The target is 1,4-dihydroxy-2-naphthoyl-CoA hydrolase from Cyanophyceae.

Target sequence: MAYAYRRTIHLADTDAAGVVYFAQLLHICHEAYEICLIGNGMDWSGLLREGTVALPIVHSAIDFLRPITWGDRLDIQLYPELENSRQFKISYRIFKENQDSPPESPLATALTRHVAINPRTRQRCSLPPVVETWLRNAPKIEDSKI

Starting minibinder sequence: GRVTIETDADPDRLTVQVTPDRPVPQETIERAAREAARAFLEVRGGPAGSVELHPDPVPNRYTVPL

Structure prediction before any mutation:
């Protein structure tokens, strides 16, 4: 799916208490972003070989609302949003899979911000077309509730 | 709790802020900040080496030189 990612929490994702912490949740969100863009046609290896655009993260924030523990099956929903022609942010809502009630209570929320740069010049540049399409077709939070 | 990390203001350093939900020892906050900074560097494609936290006047905020 281009805006959703399912992930099972393994022991290696957790601390000594069996709980996922910030560092690992950031990795999981970034993994979700990479996989969702592949689902929209991104060729990450091709982008690297071409070497004209990189999309580094420049900001992240994570709010932990409930513990995420070993064995949890996560549904991670991505709401990417264009900020300007050279940068975007992604809002993540992280739910436990197969809740009987509506998924109104995420286990965590996260945000990442990414900028497009030319790796050779280190200057800001335009977003790749595949990213622009992904942002344009992204679900809106009010639409996902209907 | 909440953790934020950015390099928006200065590409040569990270700024890390940890906001716990309850009182915790300072050592726990520093460990969380160090691990958060390392994860941030890893997802950028950087090395997963040791991280030096430099204190900031704002409580529970640290800078990490790159």
């Amino acid at each position: 799916m281009a805006y959703a990612y399912r992930r099972t929490i393994h022991l290696a994702d957790t601390d000594a208490a069996g709980v996922v912490y910030f560092a690992q949740l950031l990795h999981i969100c970034h993994e979700a972003y990479e996989i969702c863009l592949i689902g929209n046609g991104m060729d990450w290896s091709g982008l690297l070989r071409e070497g004209t655009v990189a999309l580094p993260i420049v900001h992240s924030a994570i709010d932990f609302l409930r513990p995420i523990t070993w064995g949890d099956r996560l549904d991670i929903q991505l709401y990417p949003e264009l900020e300007n022609s050279r940068q975007f942010k992604i809002s993540y809502r992280i739910f436990k899979e197969n809740q009987d009630s509506p998924p109104e209570s995420p286990l965590a929320t996260a945000l990442t911000r990414h900028v497009a740069i030319n790796p050779r010049t280190r200057q800001r540049c335009s977003l790749p077309p595949v990213v622009e399409t992904w942002l344009r077709n992204a679900p809106k939070i009010e639409d996902s509730k209907i | 709790g909440r953790v934020t990390i950015e390099t928006d203001a200065d590409p040569d350093r990270l700024t890390v802020q940890v906001t716990p939900d309850r009182p915790v020892p300072q050592e726990t906050i520093e460990r969380a900040a160090r691990e958060a900074a390392r994860a941030f560097l890893e997802v950028r494609g950087g090395p997963a080496g040791s991280v030096e936290l430099h204190p900031d006047p704002v409580p529970n905020r640290y800078t990490v030189p790159l």

Nothing here is measured in a lab: every structure and every outcome is a computational prediction.

With the binder's Arg22 changed to Glu and Val43 to Ile, is binding to the target tightened or loosened? Seemingly neither, by the prediction, so the starting sequence remains the working design. Position 22, in a loop, has no lasting contact either way. On the binder's helix, Ile43 sits against the target's Leu26, His27 and His30 as valine does, but loses Ile57. The extra carbon brings no evident benefit.

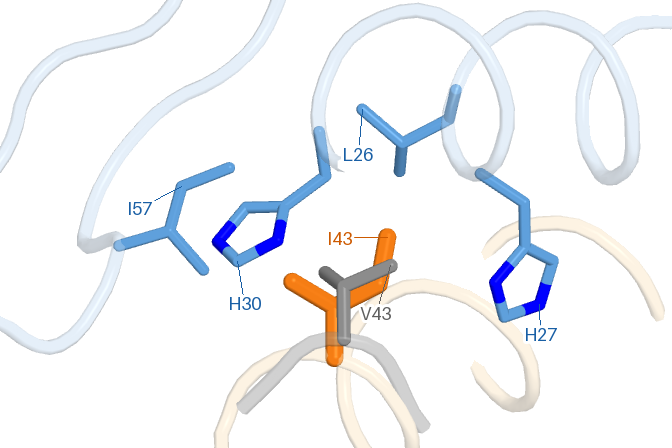
Val43 to Ile, with the old side chain in gray, the new one in orange, and target Leu26, His27, His30 and Ile57 in blue. The close-ups each come from a single predicted structure, whose polar contacts are dashed; the text goes by what most predictions agree on, which may be fewer bonds.

Would swapping the working design for the Ile5 to Gln mutant improve our hit? Yes, a predicted improvement, and it becomes the working design. This strand position keeps its backbone hydrogen bond to target Ser60 but stops touching Phe22. Binder Ala39 gains target His27, while binder Thr7 and Val43 lose some packing. These contacts don't readily explain the gain.

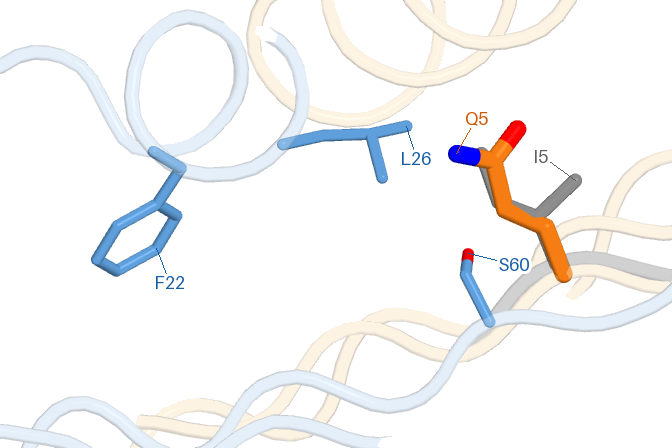
Ile5 to Gln, beside target Phe22, Leu26 and Ser60.

Does the mutant with Ala36 to Asp and Gly46 to Glu outperform the working design? Yes, it is predicted to, and both changes carry forward. On the helix, Ala36 only grazes target Ala23, whereas Asp36 rests against it and hydrogen bonds to its backbone. Loop position 46 makes no stable contact before or after. The new bond is a plausible cause, but neither change is tested alone.

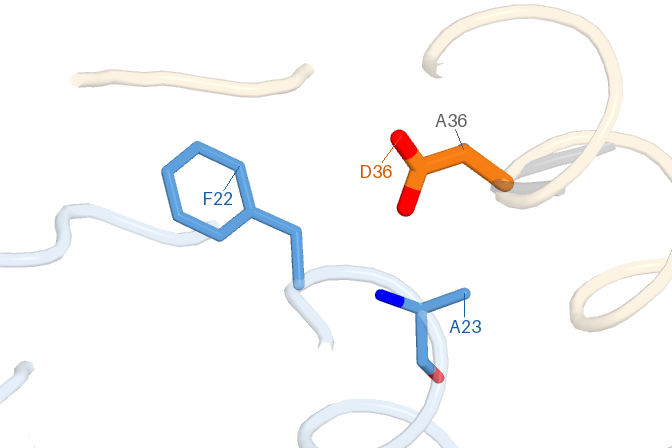
Ala36 to Asp, beside target Phe22 and Ala23.

If we change Phe40 to His and Arg44 to Val, does the binder hold on any differently? Yes, it is predicted to lose much of its hold, and the pair is dropped. Phe40 reaches from the binder's helix to target Leu26 and the stretch from Ile57 to Ser60; the smaller, more polar histidine keeps only Ile57. Val44 gives up arginine's packing and hydrogen bond with that same target residue. Either loss could matter.

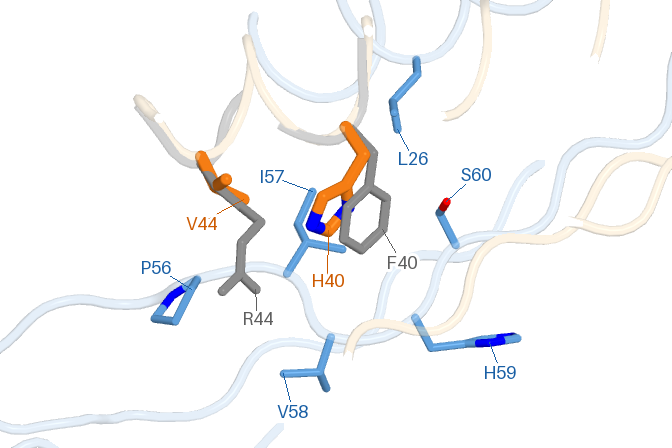
Phe40 to His and Arg44 to Val, with target Leu26 and Pro56 through Ser60.

Would changing Glu35 to Asp and Asp36 to Glu hurt the binder's grip? No, binding is expected to hold steady, and the working design stays. Helix position 35 only brushes the target in either form. Glu36 reproduces aspartate's packing and its hydrogen bond to the backbone of target Ala23, suggesting that either length of acid fits here.

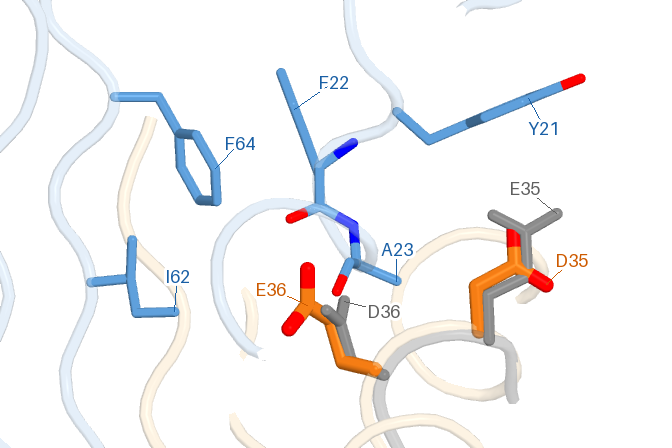
Asp36 to Glu and Glu35 to Asp, near target Tyr21, Phe22 and Ala23.

With Gln5 to Val and Phe40 to Arg, is binding tightened or loosened? Greatly loosened, by the look of the prediction, so neither is kept. Arg40 retains target Leu26 and Ile57 and bonds to the latter's backbone, but loses Val58 through Ser60. The binder's strand also slides, pairing position 5 with target Ile62 instead of Ser60. A charged chain may be a poor substitute for the ring, though the effects are entangled.

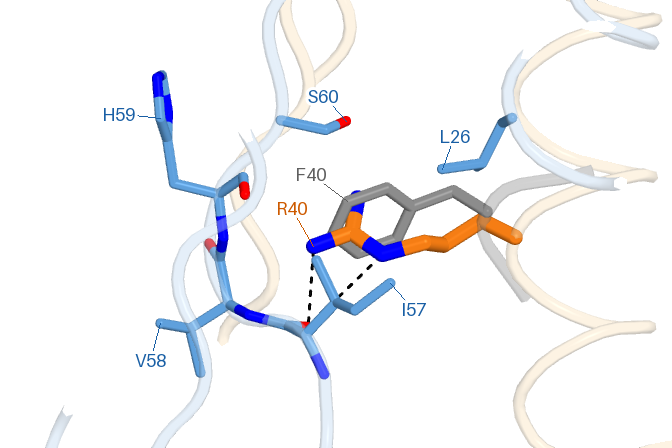
Phe40 to Arg, with target Leu26 and Ile57 through Ser60.

Would adopting Thr7 to Ile and Val43 to Phe improve our hit? No, it is a large predicted setback, and we leave it behind. The strand slides, moving position 7's backbone pairing from target Val58 to Ser60 and bringing Ile7 against Phe22. Phe43 keeps valine's target neighbors, Leu26, His27 and His30, and adds Ile57. The contacts don't reveal which change does the damage.

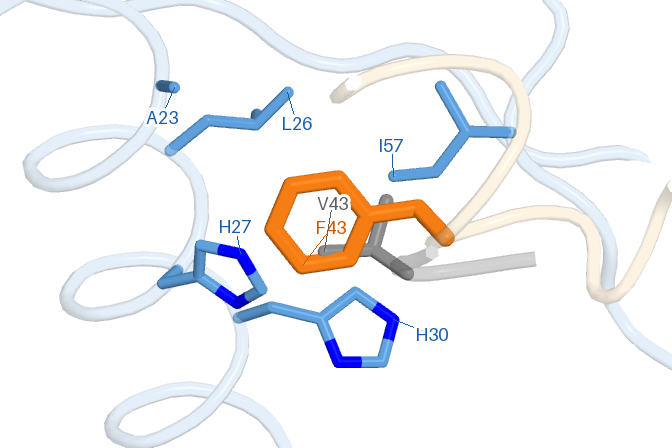
Val43 to Phe, among target Ala23, Leu26, His27, His30 and Ile57.

Does the mutant with Val3 to Met and Asp21 to Val outperform the working design? No, its computed binding is far poorer, and it is discarded. The binder docks differently, and position 3 loses its backbone pairing with target Ile62. In the binder's loop, Asp21 scarcely reaches target Phe64, while Val21 lies against Phe64, Leu65 and Arg66. A new greasy spot may encourage this other arrangement.

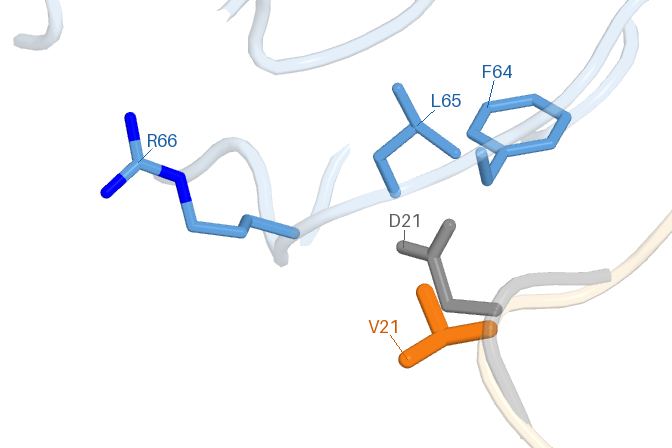
Asp21 to Val, near target Phe64, Leu65 and Arg66, with the old binder laid onto the new pose.

If we swap in Arg44 to His, does the binder hold on any differently? Yes, its predicted hold falls sharply, so arginine stays. Arg44 lies against target Ile57 and hydrogen bonds to its backbone. The shorter histidine may be unable to fit the same way, but this mutant cannot be placed reliably enough to read its contacts.

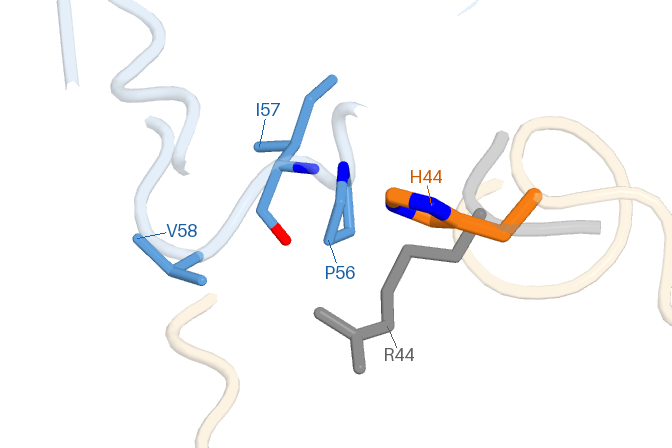
Arg44 to His, near target Pro56, Ile57 and Val58.

Would Gly1 to Tyr together with Val43 to Asp hurt the grip? Yes, it is predicted to weaken binding severely, and both are rejected. Gly1 pairs with the backbone of target Phe64, and Val43 nestles against Leu26, His27 and His30. The mutant's placement is too uncertain to interpret. Burying a charge at 43 could be costly, but the tyrosine may contribute too.

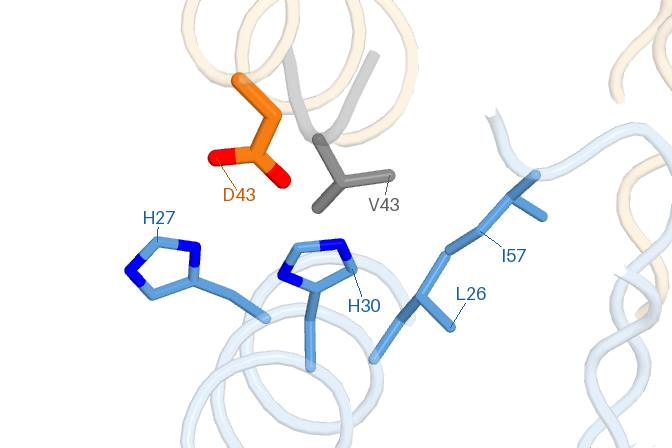
Val43 to Asp, with target Leu26, His27, His30 and Ile57.

With Gln5 changed back to Ile, is binding tightened or loosened? Tightened, according to the prediction, and this becomes the working design. The strand moves two residues along the target: position 5 pairs with Ile62 instead of Ser60, and binder Val3 pairs with Phe64. Ile5 now touches target Phe22 and Phe64, good company for a hydrophobic side chain. At target Asp63, a hydrogen bond from binder Thr4 replaces a salt bridge from Arg2.

This reverses an earlier gain, but Asp36 and Glu46 have arrived since, so the best residue at 5 appears to depend on its background. Sliding alone is no guarantee, since two much poorer mutants slide similarly.

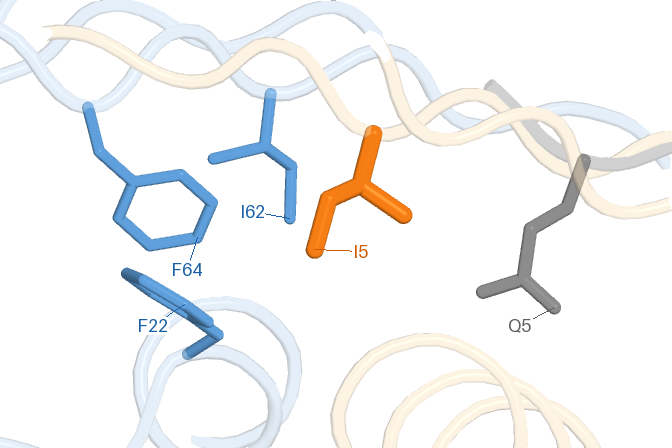
Gln5 to Ile, near target Phe22, Ile62 and Phe64, with the old binder laid onto the new pose.

Would trading the working design for the Glu6 to Val and Arg44 to Ile mutant improve our hit? No, it is a lateral move in the prediction and is not kept. Val6 touches target Ala61 just as glutamate does. Ile44 preserves the packing against target Pro56 and Ile57 without arginine's hydrogen bond, so that bond seems dispensable, at least alongside Val6.

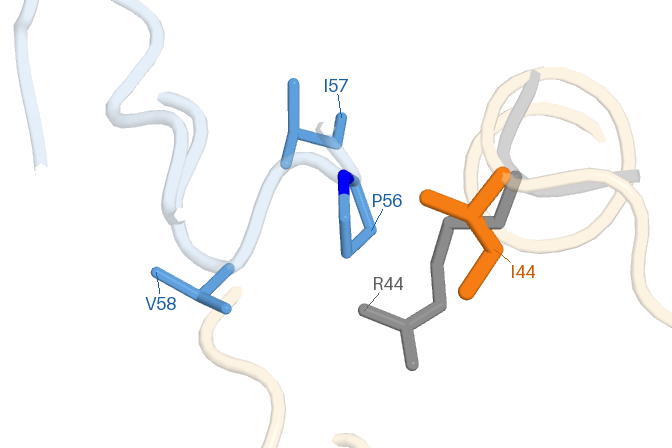
Arg44 to Ile, beside target Pro56, Ile57 and Val58.

Does the Val43 to Ser mutant outperform the working design? No, it is predicted to underperform, so valine remains. Serine keeps target His30 and adds a backbone hydrogen bond to it, but loses His27, and binder Glu42 stops packing there too. A small polar group probably covers this part of the target's helix less well.

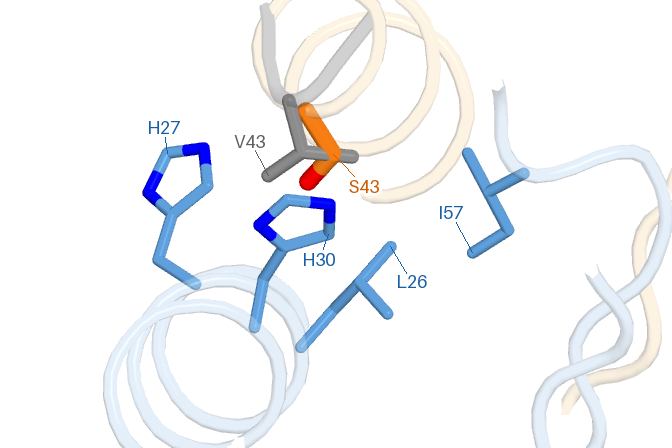
Val43 to Ser, with target Leu26, His27, His30 and Ile57.

If we bring in Val3 to Phe and Arg44 to Leu, does the binder hold on any differently? Yes, its modelled hold weakens, and neither change is adopted. Phe3 keeps valine's contact with target Phe22 and its backbone bond to Phe64, and adds packing against Phe64. Leu44 retains target Pro56 and Ile57 but lacks the hydrogen bond. So does Ile44, which leaves this decline without a clear explanation.

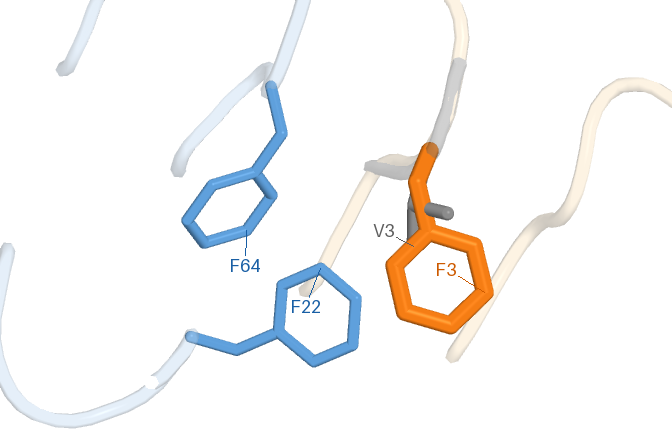
Val3 to Phe, beside target Phe22 and Phe64.

Would Glu6 to Thr with Phe40 to Tyr hurt the grip? Yes, predicted binding is far weaker, and the working design stands. The binder takes a different pose, with position 6 leaving target Ala61 to hydrogen bond with His59. Tyr40 touches only target Pro56, abandoning phenylalanine's whole patch. The added hydroxyl may fit badly there, though Thr6 could share the blame.

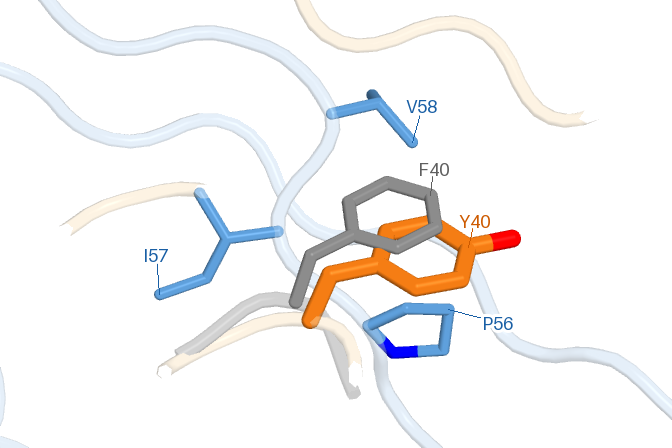
Phe40 to Tyr, near target Pro56, Ile57 and Val58, with the old binder laid onto the new pose.

With Arg44 to Phe, is binding tightened or loosened? Much loosened, the prediction suggests, so the change is dropped. The ring keeps target Pro56 but loses both the packing and the hydrogen bond at Ile57. Set beside the tolerated isoleucine, this hints that staying in contact with target Ile57 matters more than simply being hydrophobic.

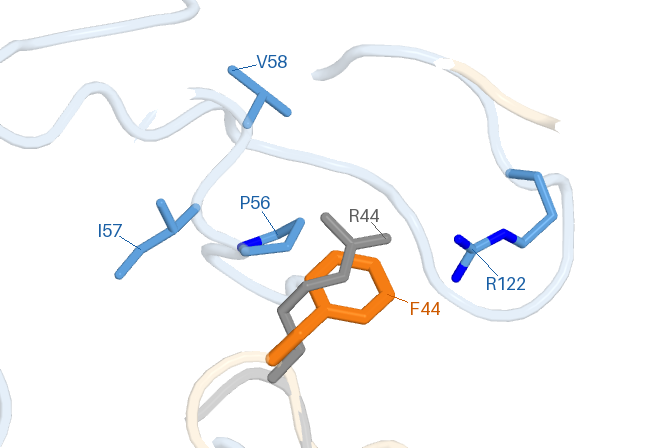
Arg44 to Phe, with target Pro56, Ile57, Val58 and Arg122.

Would switching to the Arg44 to Lys mutant improve our hit? No, it is a major computed setback, and arginine is retained. The binder sits differently, with Lys44 away from target Pro56 and Ile57 and only skimming Leu48. Positive charge alone is apparently not what arginine contributes.

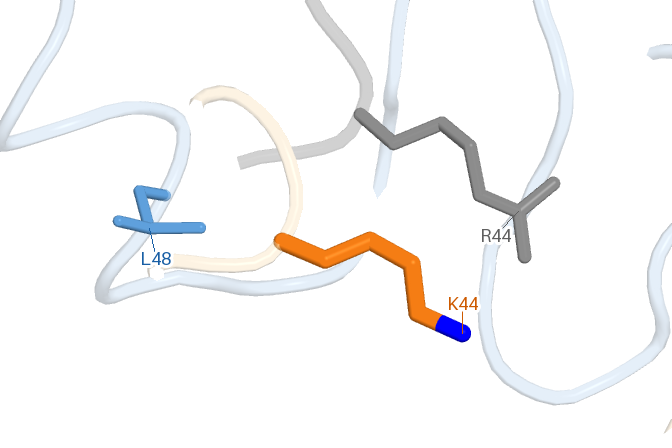
Arg44 to Lys, near target Leu48, with the old binder laid onto the new pose.

Does the Ala39 to Asp mutant outperform the working design? No, it falls short in predicted binding, and alanine stays. From the binder's helix, Ala39 touches target Ala23 and His27. Aspartate keeps both, adds Leu26 and forms hydrogen bonds with His27. Those gains may not repay the cost of stripping water from a charged group in a snug spot.

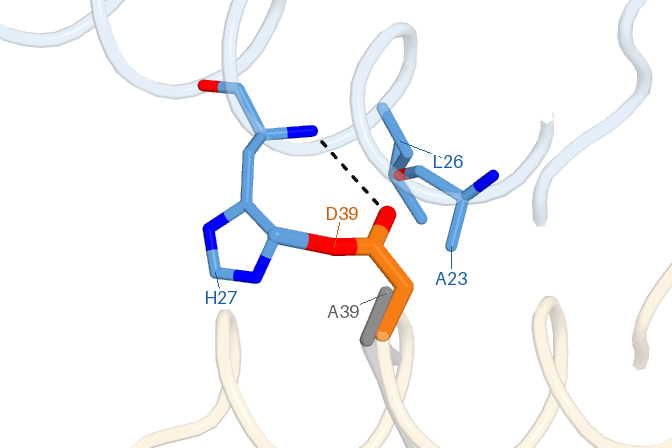
Ala39 to Asp, among target Ala23, Leu26 and His27.

If we swap in Ile5 to Ser and Ala9 to Leu, does the binder hold on any differently? Yes, it is expected to lose hold, so the pair is set aside. Both strand positions keep their backbone bonds, to target Ile62 and Val58 respectively. However, Ser5 loses target Phe22 and Phe64, and Leu9 lacks alanine's packing against Val58. Side-chain fit seems to count even when the backbone pairing survives.

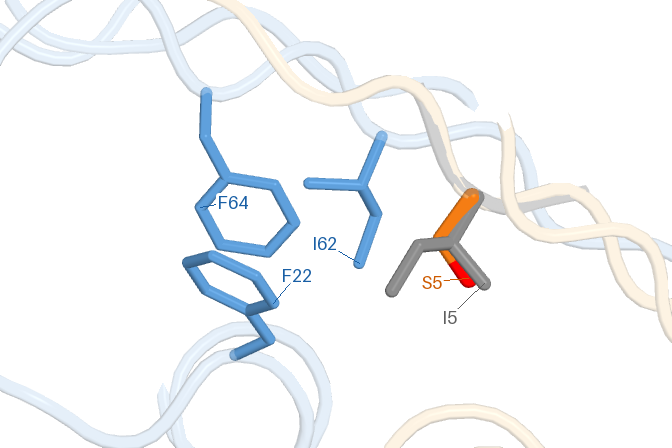
Ile5 to Ser, beside target Phe22, Ile62 and Phe64.

The best design overall is the one that restores Ile5: GRVTIETDADPDRLTVQVTPDRPVPQETIERAAREDARAFLEVRGEPAGSVELHPDPVPNRYTVPL

Its predicted binding is far better than the starting design's, and its interface is modelled with confidence. Yet only two changes remain, Ala36 to Asp and Gly46 to Glu. Neither residue makes a steady contact in the final complex, so how they help, and which matters more, is unresolved.

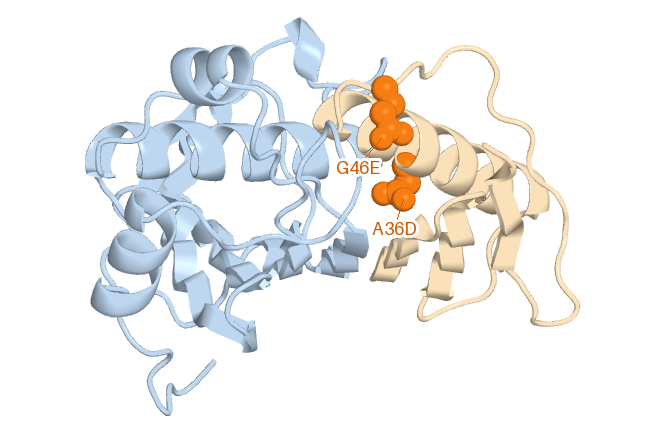
The final complex, with the target in pale blue, the binder in pale orange, and side chains that differ from the start as orange spheres.

So what does this target want? The predictions favor a binder that lays a strand along the target's Val58 to Phe64 and sets a helix against the neighboring surface. On that strand, binder Val3, Ile5, Thr7 and Ala9 pair backbone to backbone with target Phe64, Ile62, Ser60 and Val58, while binder Thr4 and Asp8 hydrogen bond to target Asp63 and His59. In this alignment, the favored set has branched hydrophobic residues at 3 and 5 against target Phe22 and a small residue at 9.

On the binder's helix, the predictions favor a small alanine at 39, phenylalanine at 40 to span target Leu26 and Ile57 through Ser60, and a compact hydrophobic residue at 43, valine or perhaps isoleucine, against target His27 and His30. Binder Glu42 also bonds to that His27, though it is never varied. Position 44 should lie against target Pro56 and Ile57, with arginine the best supported choice and isoleucine comparable in one paired mutant. The acidic pair at 36 and 46 is worth keeping.

The predictions argue against Asp at 39, Ser at 43, and His, Phe or Lys at 44, each unfavorable on its own. Replacing Phe40, enlarging Val3, or putting Asp or Phe at 43 also looks risky, although those changes are seen only alongside others. Extra hydrogen bonds are a poor guide by themselves: both Asp39 and Ser43 add them and still weaken predicted binding.